Engineer: The target is ferredoxin from Stanieria, with this sequence: MTSIKFVKEDKEIIAANGANLREKALQNGIDIYTLRGKLVNCGGYGQCGTCIVEIVEGMENLSPKTLFEERKLKRKPDSYRLACQTLVNGAISVKTKP

The starting binder is an antibody Fv: VH: QVQLVESGPEMRKPGESLKISCKTSGYTFTDYFIAWVRQLPGKGLQWMGIIYPGEGVIRYHPSVQGHVTMSTDSSLTTAYLQWSSLKASDTGIYYCARLGGPPGPGTDPYSWGQGTLVTVSS VL: DIQLTQSPDSLAVSLGERATINCKSSQSLIDDDTGNNLLAWYQHKSGQPPKLLFFWADLRASGVSDRFSGSGSGTDFTLTIDNLQAEDVALYYCQHVDPDSSNFGQGTKLEIK

A model of the two together, with the target as the first chain:
């Protein structure tokens, strides 16, 4: 069991190891998309890079960055992930819409 | 199946009011944006703005800000575009479109209404 | 405010040949957050609503023939139609897509030579 804390929403959820961060956020009513991201997204195929979050704590508890993330986030701090590409294997704190 | 059905053609004189509608079906109304796009005589397509009923967001293009009002009625799954005082230069075809939406598999980028002809002349 | 200029304003191309339509923006359309180009292409035939061809400059919409291709980045974008067919006669528009502002290009009329 792992804890995912959404710092802006002041909400903590419990998930099984290997949980997909995007799925858990959406299932729990956490709004991870900006208005632009809702308008111009690709429907969640992971082609668009619109599900950007910042990992505040627990980066070591996440699956490795995918090649797609490396490409889309190359100009962003190393703490940034794409929620749709991120599996959670331990406690983390996450900032949405960073 | 997604459908956007716009109200029928309108004829008006300058200074009159008008409200046209875009009735939607086949999807969750509050999950998607509704855009209005118009085509005026001798001009190309012009973006008028968007409304996102799920969050109550409205954004107007500067060229129509203050001249038109966009609104929705979620119980009727209907979007509206209205003028309090029409100008002859408002003559044109007005399209509504559903766009954006919740992130998920499958991308159907846009669904369009058939267009509403608005004619404003003395 | 972002202005889009298409070239040419009209063109005539023989059946089976290639049509090329350019779109130039006054500012970069790259979204700093995602790296995507916020540009769409549309086909508009008389008596029909507009039809989306490409999103993010080069992502093909559902139901669009592989004869069409979109390319470019930043400020310069191209729509290419290979093996031109009579059904491709239409107006073509590029559009900057953003919730806070959006503009279409002035349009390009494509005809059969």

What does the site look like?

Analyst: A helical stretch of the target presents Leu35, Leu39 and Val40 beside the positively charged Arg36 and Lys38. Loops from Asn41 to Thr50 adjoin it, with Arg22, Lys72 and Lys76 nearby. Numbering is sequential along each chain, and binder residues carry the label heavy or light. All structures and outcomes here are unverified predictions, computed rather than measured.

Engineer: The first round is heavy Gly106Ser/light Leu59Tyr. The glycine's backbone hydrogen-bonds to target Tyr45, and the leucine grazes Gln47. What happens?

Analyst: Predicted affinity increases, and this becomes the working design. Light Tyr59 lies against Gln47 and hydrogen-bonds to it, while heavy Ser106 has no stable contact. A ring with a hydroxyl plausibly suits that amide, though the mutations are not tested apart.

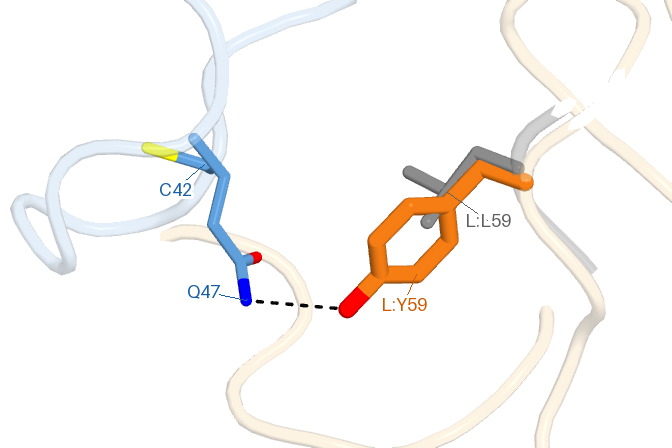
Light Leu59Tyr is shown near target Cys42 and Gln47, with the old side chain gray, the new one orange and target residues blue. Each close-up shows one of several predicted models, with close polar atoms joined by dashes; the discussion ignores those that don't recur across predictions.

Engineer: What about heavy Val57Ile, where the valine in CDR-H2 rests against target Leu35?

Analyst: Computed binding goes down, so valine stays. Isoleucine also meets Leu35. Heavy Pro105 gains contact with Tyr45 and heavy Pro102 loses Lys38, but these shifts offer no clear explanation.

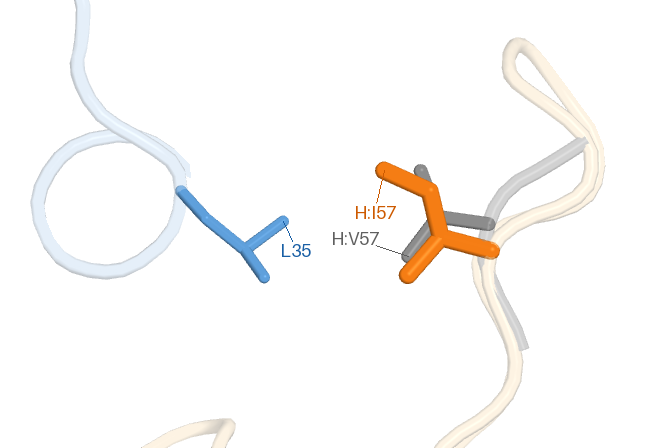
Heavy Val57Ile is shown beside target Leu35.

Engineer: Next is heavy Gly100Ser/light Asp31Asn. The glycine skims target Lys38 and Leu39, and the aspartate forms a salt bridge with Arg36.

Analyst: Predicted affinity falls sharply, and neither is kept. No reliable bound arrangement emerges, so the new contacts are unknown. Removing the charge opposite Arg36 is a plausible cause, but the serine may contribute.

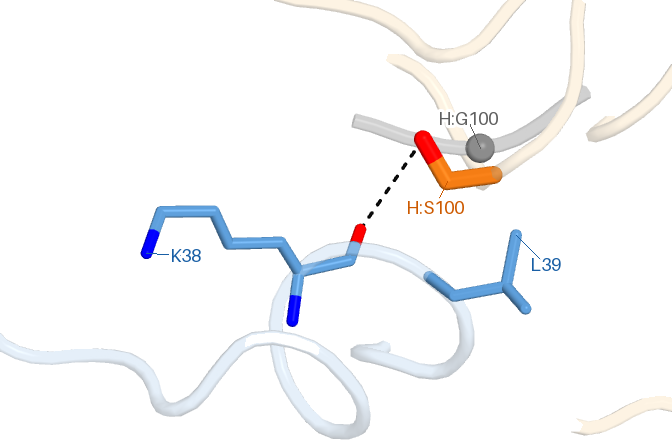
Heavy Gly100Ser is shown with target Lys38 and Leu39.

Engineer: And light Asn36Ile? This CDR-L1 asparagine hydrogen-bonds to target Lys72 and the backbone of Cys48.

Analyst: Predicted affinity decreases, so asparagine remains. Isoleucine sits against Val40 and Cys48 but cannot make those hydrogen bonds. Nonpolar contact seems a poor trade here.

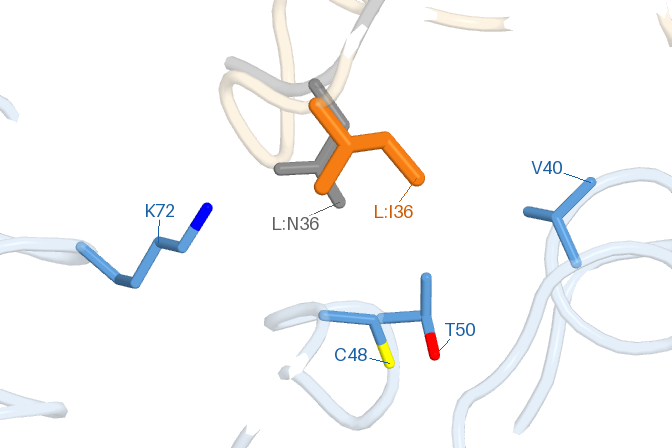
Light Asn36Ile is shown among target Val40, Cys48, Thr50 and Lys72.

Engineer: Light Leu38Phe changes a leucine that leans on target Arg36 and Val40. How does it fare?

Analyst: Computed binding goes down, and the leucine is retained. Phenylalanine reaches the same residues, so the contacts leave the cause open. The rigid ring may fit less comfortably.

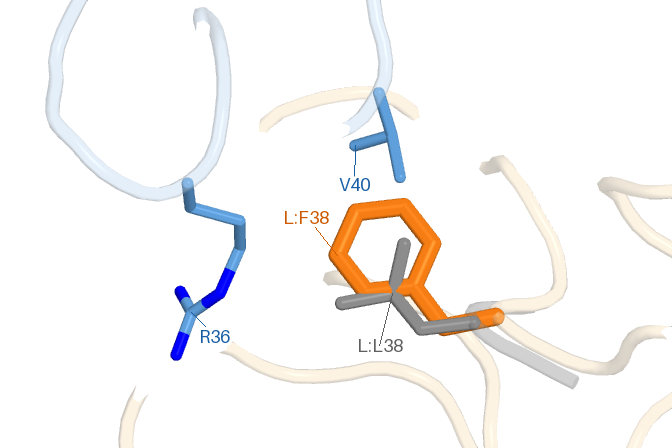
Light Leu38Phe is shown against target Arg36 and Val40.

Engineer: What does heavy Pro109Ser do? That CDR-H3 proline has no lasting contact with the target.

Analyst: Predicted affinity rises, and the serine joins the working design. It makes no stable contact either, but its loop gains some. The heavy Pro103 backbone hydrogen-bonds to target Arg22, heavy Pro105 meets Tyr45, and heavy Ser106 bonds to the Leu39 backbone. Removing proline's constraint probably lets the loop settle differently.

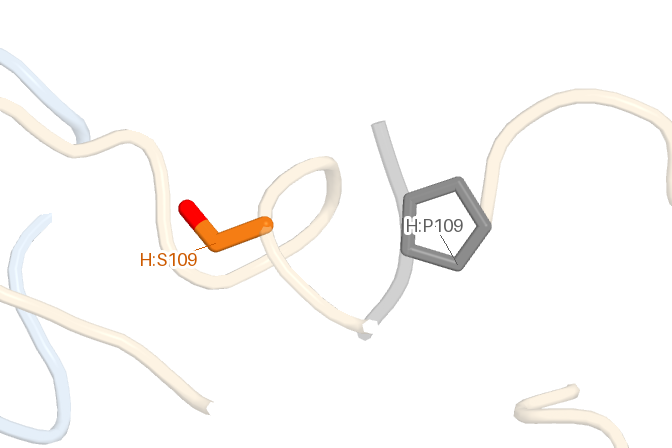
Heavy Pro109Ser is shown with the old binder overlaid on the new pose and no target residue close enough to draw.

Engineer: Now heavy Ser106Pro/light Tyr59Lys. The serine touches target Val40 and hydrogen-bonds to the backbones of Leu39 and Asn41, partly through its own backbone. The tyrosine holds Gln47.

Analyst: Predicted affinity decreases, and both are set aside. Heavy Pro106 keeps only Val40, and light Lys59 finds no steady partner. Proline lacks both a hydroxyl and a backbone NH to donate hydrogen bonds, though losing Gln47 could matter as much.

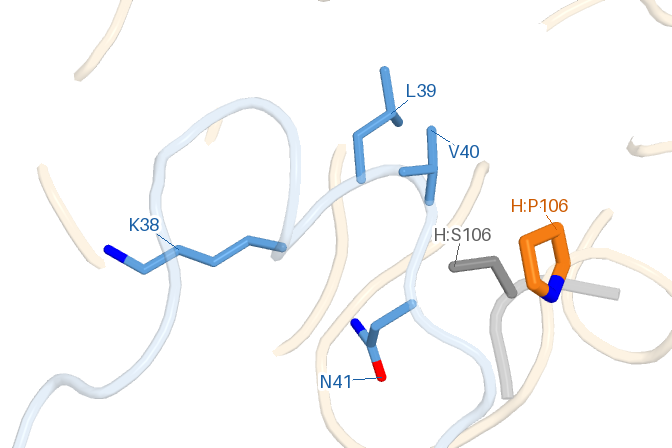
Heavy Ser106Pro is shown with target Lys38, Leu39, Val40 and Asn41.

Engineer: What about light Tyr59His alone, at the tyrosine that stacks and hydrogen-bonds with target Gln47?

Analyst: Computed binding goes down steeply, so tyrosine stays. Histidine only brushes Gln47, and heavy CDR-H3 loses links to Arg22, Cys42 and Leu39. The shorter side chain probably lacks the reach, and that contact may steady the wider interface.

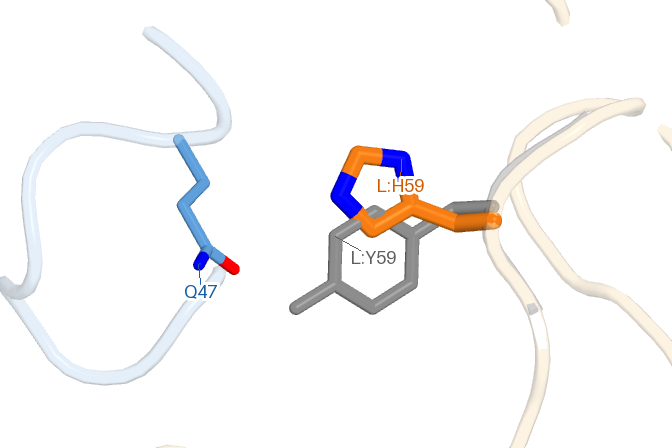
Light Tyr59His is shown next to target Gln47.

Engineer: Heavy Phe33Tyr alters a CDR-H1 ring nestled against target Leu35, Lys38 and Leu39. What is the result?

Analyst: There is a large fall in predicted affinity, and phenylalanine is kept. Tyrosine touches the same residues, so the contacts do not account for it. A hydroxyl may be costly to bury in this largely nonpolar patch.

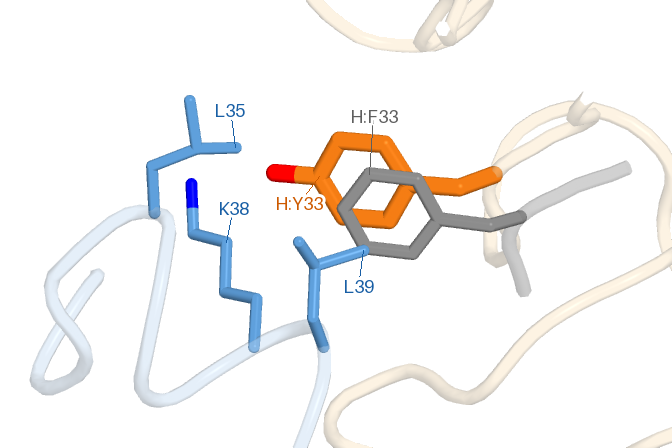
Heavy Phe33Tyr is shown with target Leu35, Lys38 and Leu39.

Engineer: Then heavy Phe33Ile/light Tyr59Phe, changing the ring on target Leu35, Lys38 and Leu39 and the tyrosine bonded to Gln47?

Analyst: Predicted affinity decreases greatly, and neither carries forward. Heavy Ile33 misses Leu35, although heavy Ile50 and heavy Arg59 now touch it. Light Phe59 rests on Gln47 without a hydrogen bond, and the salt bridge from heavy Glu55 to Lys38 disappears. Either the smaller side chain or the missing hydroxyl could be responsible.

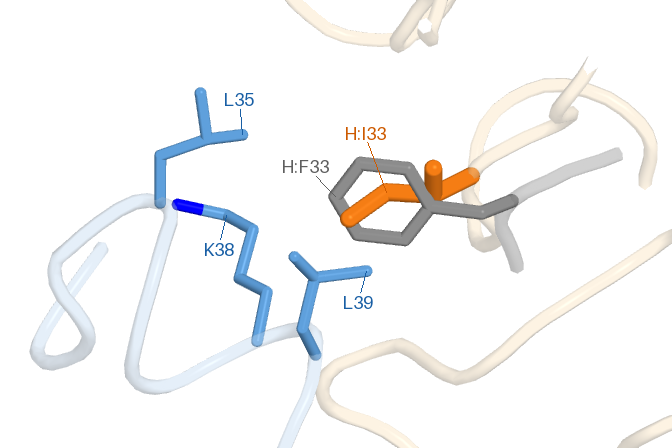
Heavy Phe33Ile is shown with target Leu35, Lys38 and Leu39.

Engineer: This round is heavy Arg59Gln/heavy Ser106Arg. The arginine grazes target Leu35, while the serine engages Leu39, Val40 and Asn41.

Analyst: Computed binding goes far down, leaving the working design as it is. Heavy Gln59 has no stable contact, and heavy Arg106 lies on Tyr45 instead of the serine's partners. Arginine may be too long for that spot, though its effect is not isolated.

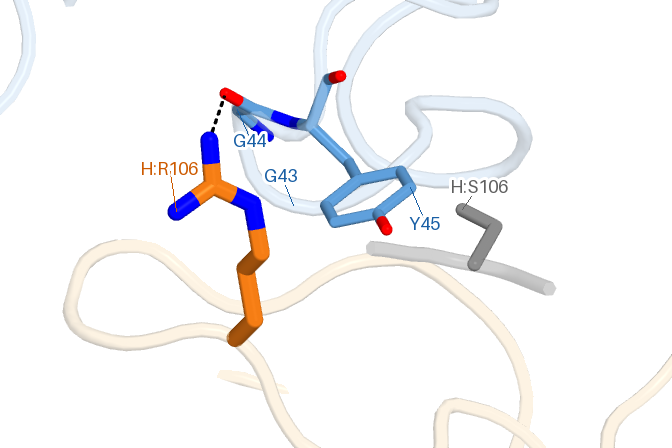
Heavy Ser106Arg is shown near target Gly43, Gly44 and Tyr45, with the old binder overlaid on the new pose.

Engineer: How about heavy Pro102Arg/heavy Pro105Ser? The first proline touches target Tyr33 and Lys38, with a backbone bond to Arg22. The second covers Cys42 and Tyr45.

Analyst: Predicted affinity falls, so both prolines stay. Heavy Arg102 keeps Arg22 and Tyr33 and trades Lys38 for Leu26, while heavy Ser105 hardly reaches Cys42. Heavy Pro103 and heavy Ser106 also lose contacts, suggesting that one or both prolines help shape the loop.

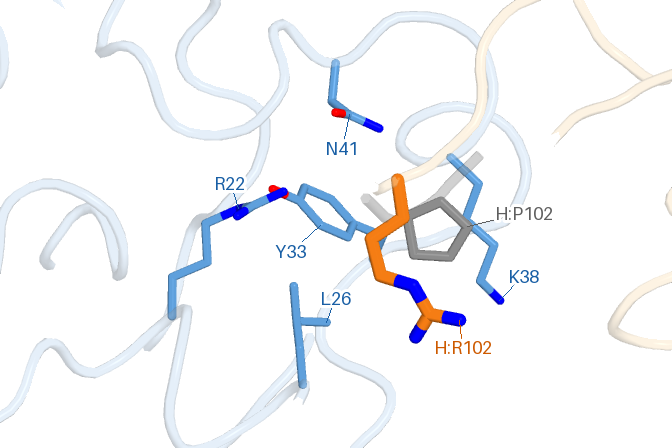
Heavy Pro102Arg is shown among target Arg22, Leu26, Tyr33, Lys38 and Asn41.

Engineer: Next comes heavy Val57Ile/heavy Ser106Ala. The valine contacts target Leu35, and the serine touches Val40 and bonds to the Leu39 and Asn41 backbones.

Analyst: Predicted affinity increases, and both enter the working design. Heavy Ile57 stays on Leu35. Heavy Ala106 keeps Val40 and the backbone bond to Asn41, so the hydroxyl appears dispensable. Isoleucine alone lowered computed binding earlier, but in a different background, so neither mutation can take the credit.

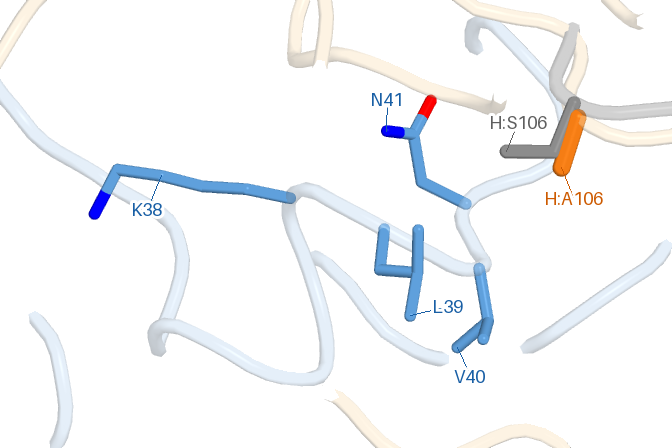
Heavy Ser106Ala is shown with target Lys38, Leu39, Val40 and Asn41.

Engineer: And heavy Gly100Ala, at the glycine that skims target Lys38 and Leu39?

Analyst: Predicted affinity is essentially unchanged, and glycine remains. Alanine rests on Leu39, and light Trp56 gains a hydrogen bond to the Val40 backbone. There seems to be room for a methyl group, but no clear reward.

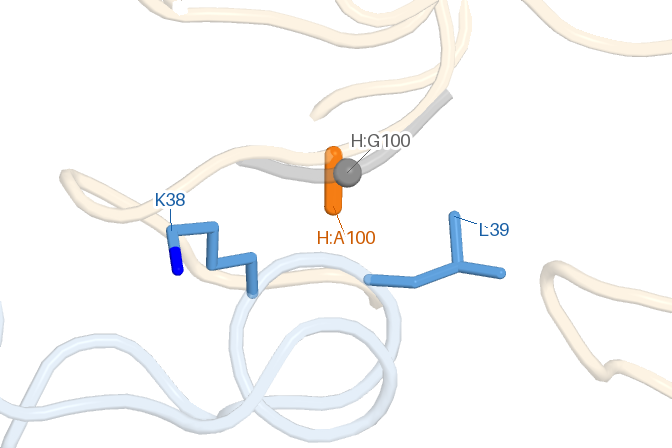
Heavy Gly100Ala is shown beside target Lys38 and Leu39.

Engineer: What of heavy Ala106Gly/light Pro99Tyr? The alanine holds target Val40 and Asn41, and the CDR-L3 proline sits against Leu35, Arg36 and Leu39.

Analyst: Computed binding goes down markedly, and both are dropped. Heavy Gly106 only brushes Asn41, and light Tyr99 keeps Leu35 and Arg36 but loses Leu39. A looser heavy loop or a poorly fitting tyrosine could each explain it.

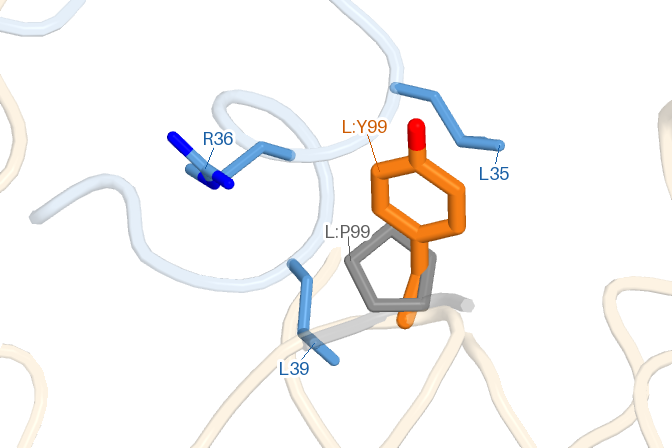
Light Pro99Tyr is shown with target Leu35, Arg36 and Leu39.

Engineer: Now heavy Gly104Leu/light Asp98Asn. The glycine lightly touches target Asn41 and Gly43, and the aspartate forms a salt bridge with Arg36.

Analyst: Predicted affinity falls a long way, so neither is adopted. Heavy Leu104 touches its neighbors just as faintly, and light Asn98 merely grazes Leu39. Losing the charge pair with Arg36 is a likely cost, but the leucine may also disturb its loop, where heavy Pro103 releases Arg22.

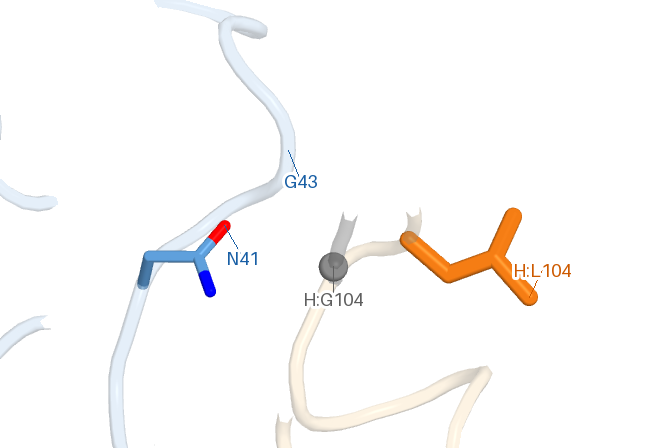
Heavy Gly104Leu is shown near target Asn41 and Gly43.

Engineer: What happens with heavy Gly100Lys/light Tyr59His? The glycine is just within reach of target Lys38 and Leu39, and the tyrosine bonds to Gln47.

Analyst: The decrease in predicted affinity is large, and the working design stands. Heavy Lys100 contacts Leu39 and hydrogen-bonds to Asn41, but heavy Gly101 loses its backbone bond to Lys38, and light His59 has no steady partner. Histidine alone was costly before, so the lysine's share is unclear.

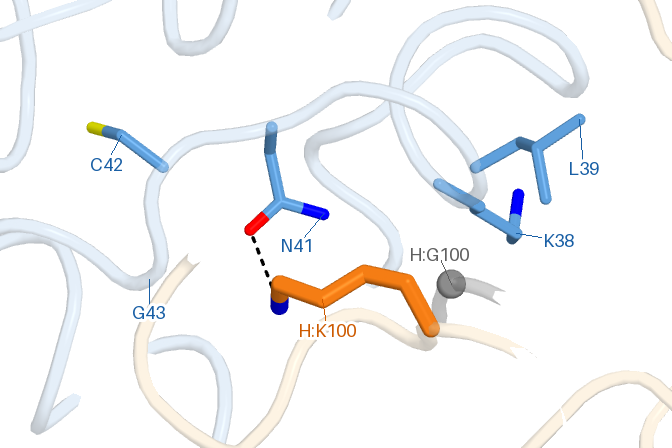
Heavy Gly100Lys is shown among target Lys38, Leu39, Asn41, Cys42 and Gly43.

Engineer: And heavy Phe33Tyr on the current working design, where the ring still meets target Leu35, Lys38 and Leu39?

Analyst: Computed binding goes down, and phenylalanine stays. The tyrosine hydrogen-bonds to the Leu35 backbone and keeps Lys38 and Leu39, but no longer nestles against Leu35. Even with a partner, the hydroxyl apparently does not repay its burial.

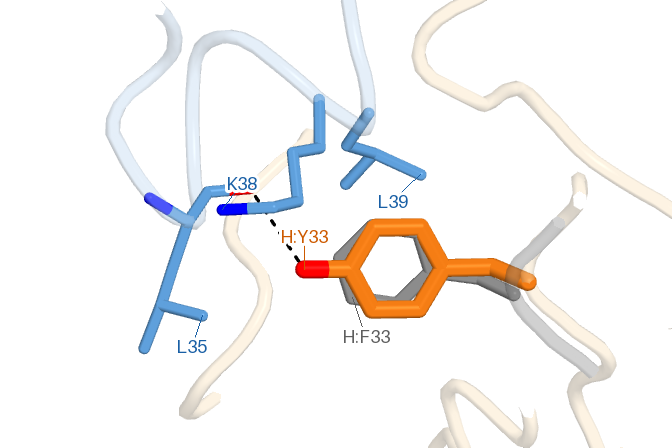
Heavy Phe33Tyr is shown against target Leu35, Lys38 and Leu39.

Engineer: Which design comes out best?

Analyst: The one carrying heavy Val57Ile/heavy Gly106Ala/heavy Pro109Ser/light Leu59Tyr. Its predicted affinity is far above that of the start, and its interface is modelled with confidence. Its sequence is: VH: QVQLVESGPEMRKPGESLKISCKTSGYTFTDYFIAWVRQLPGKGLQWMGIIYPGEGIIRYHPSVQGHVTMSTDSSLTTAYLQWSSLKASDTGIYYCARLGGPPGPATDSYSWGQGTLVTVSS VL: DIQLTQSPDSLAVSLGERATINCKSSQSLIDDDTGNNLLAWYQHKSGQPPKLLFFWADYRASGVSDRFSGSGSGTDFTLTIDNLQAEDVALYYCQHVDPDSSNFGQGTKLEIK

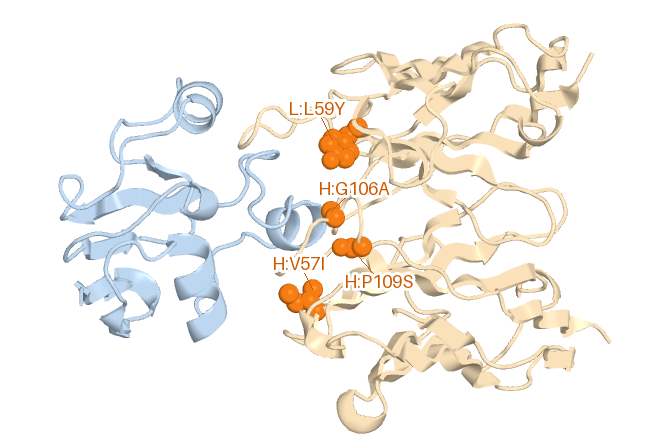
The whole final complex is shown with the target pale blue, the binder pale orange and the side chains that differ from the start as orange spheres.

Engineer: So what does this target want from a binder?

Analyst: The predictions favor nonpolar cover over target Leu35, Leu39 and Val40, supplied by heavy Phe33, light Leu38 and light Pro99. Around it, they favor matched polar partners: light Tyr59 for Gln47, and light Asn36 for Lys72 and the Cys48 backbone. Acidic side chains face the positive charges, with light Asp31 and light Asp98 at Arg36, heavy Glu55 at Lys38 and light Asp33 at Lys76.

In heavy CDR-H3, they favor a backbone that can bond to Arg22, Lys38 and Asn41, with prolines at 102 and 105, a small alanine or serine at 106, and serine over proline at 109.

Single mutations argue against tyrosine at heavy 33, isoleucine at light 36, phenylalanine at light 38 and histidine at light 59. On weaker evidence from paired mutations, the predictions also discourage neutralizing the aspartates at Arg36 or putting bulky side chains into heavy CDR-H3.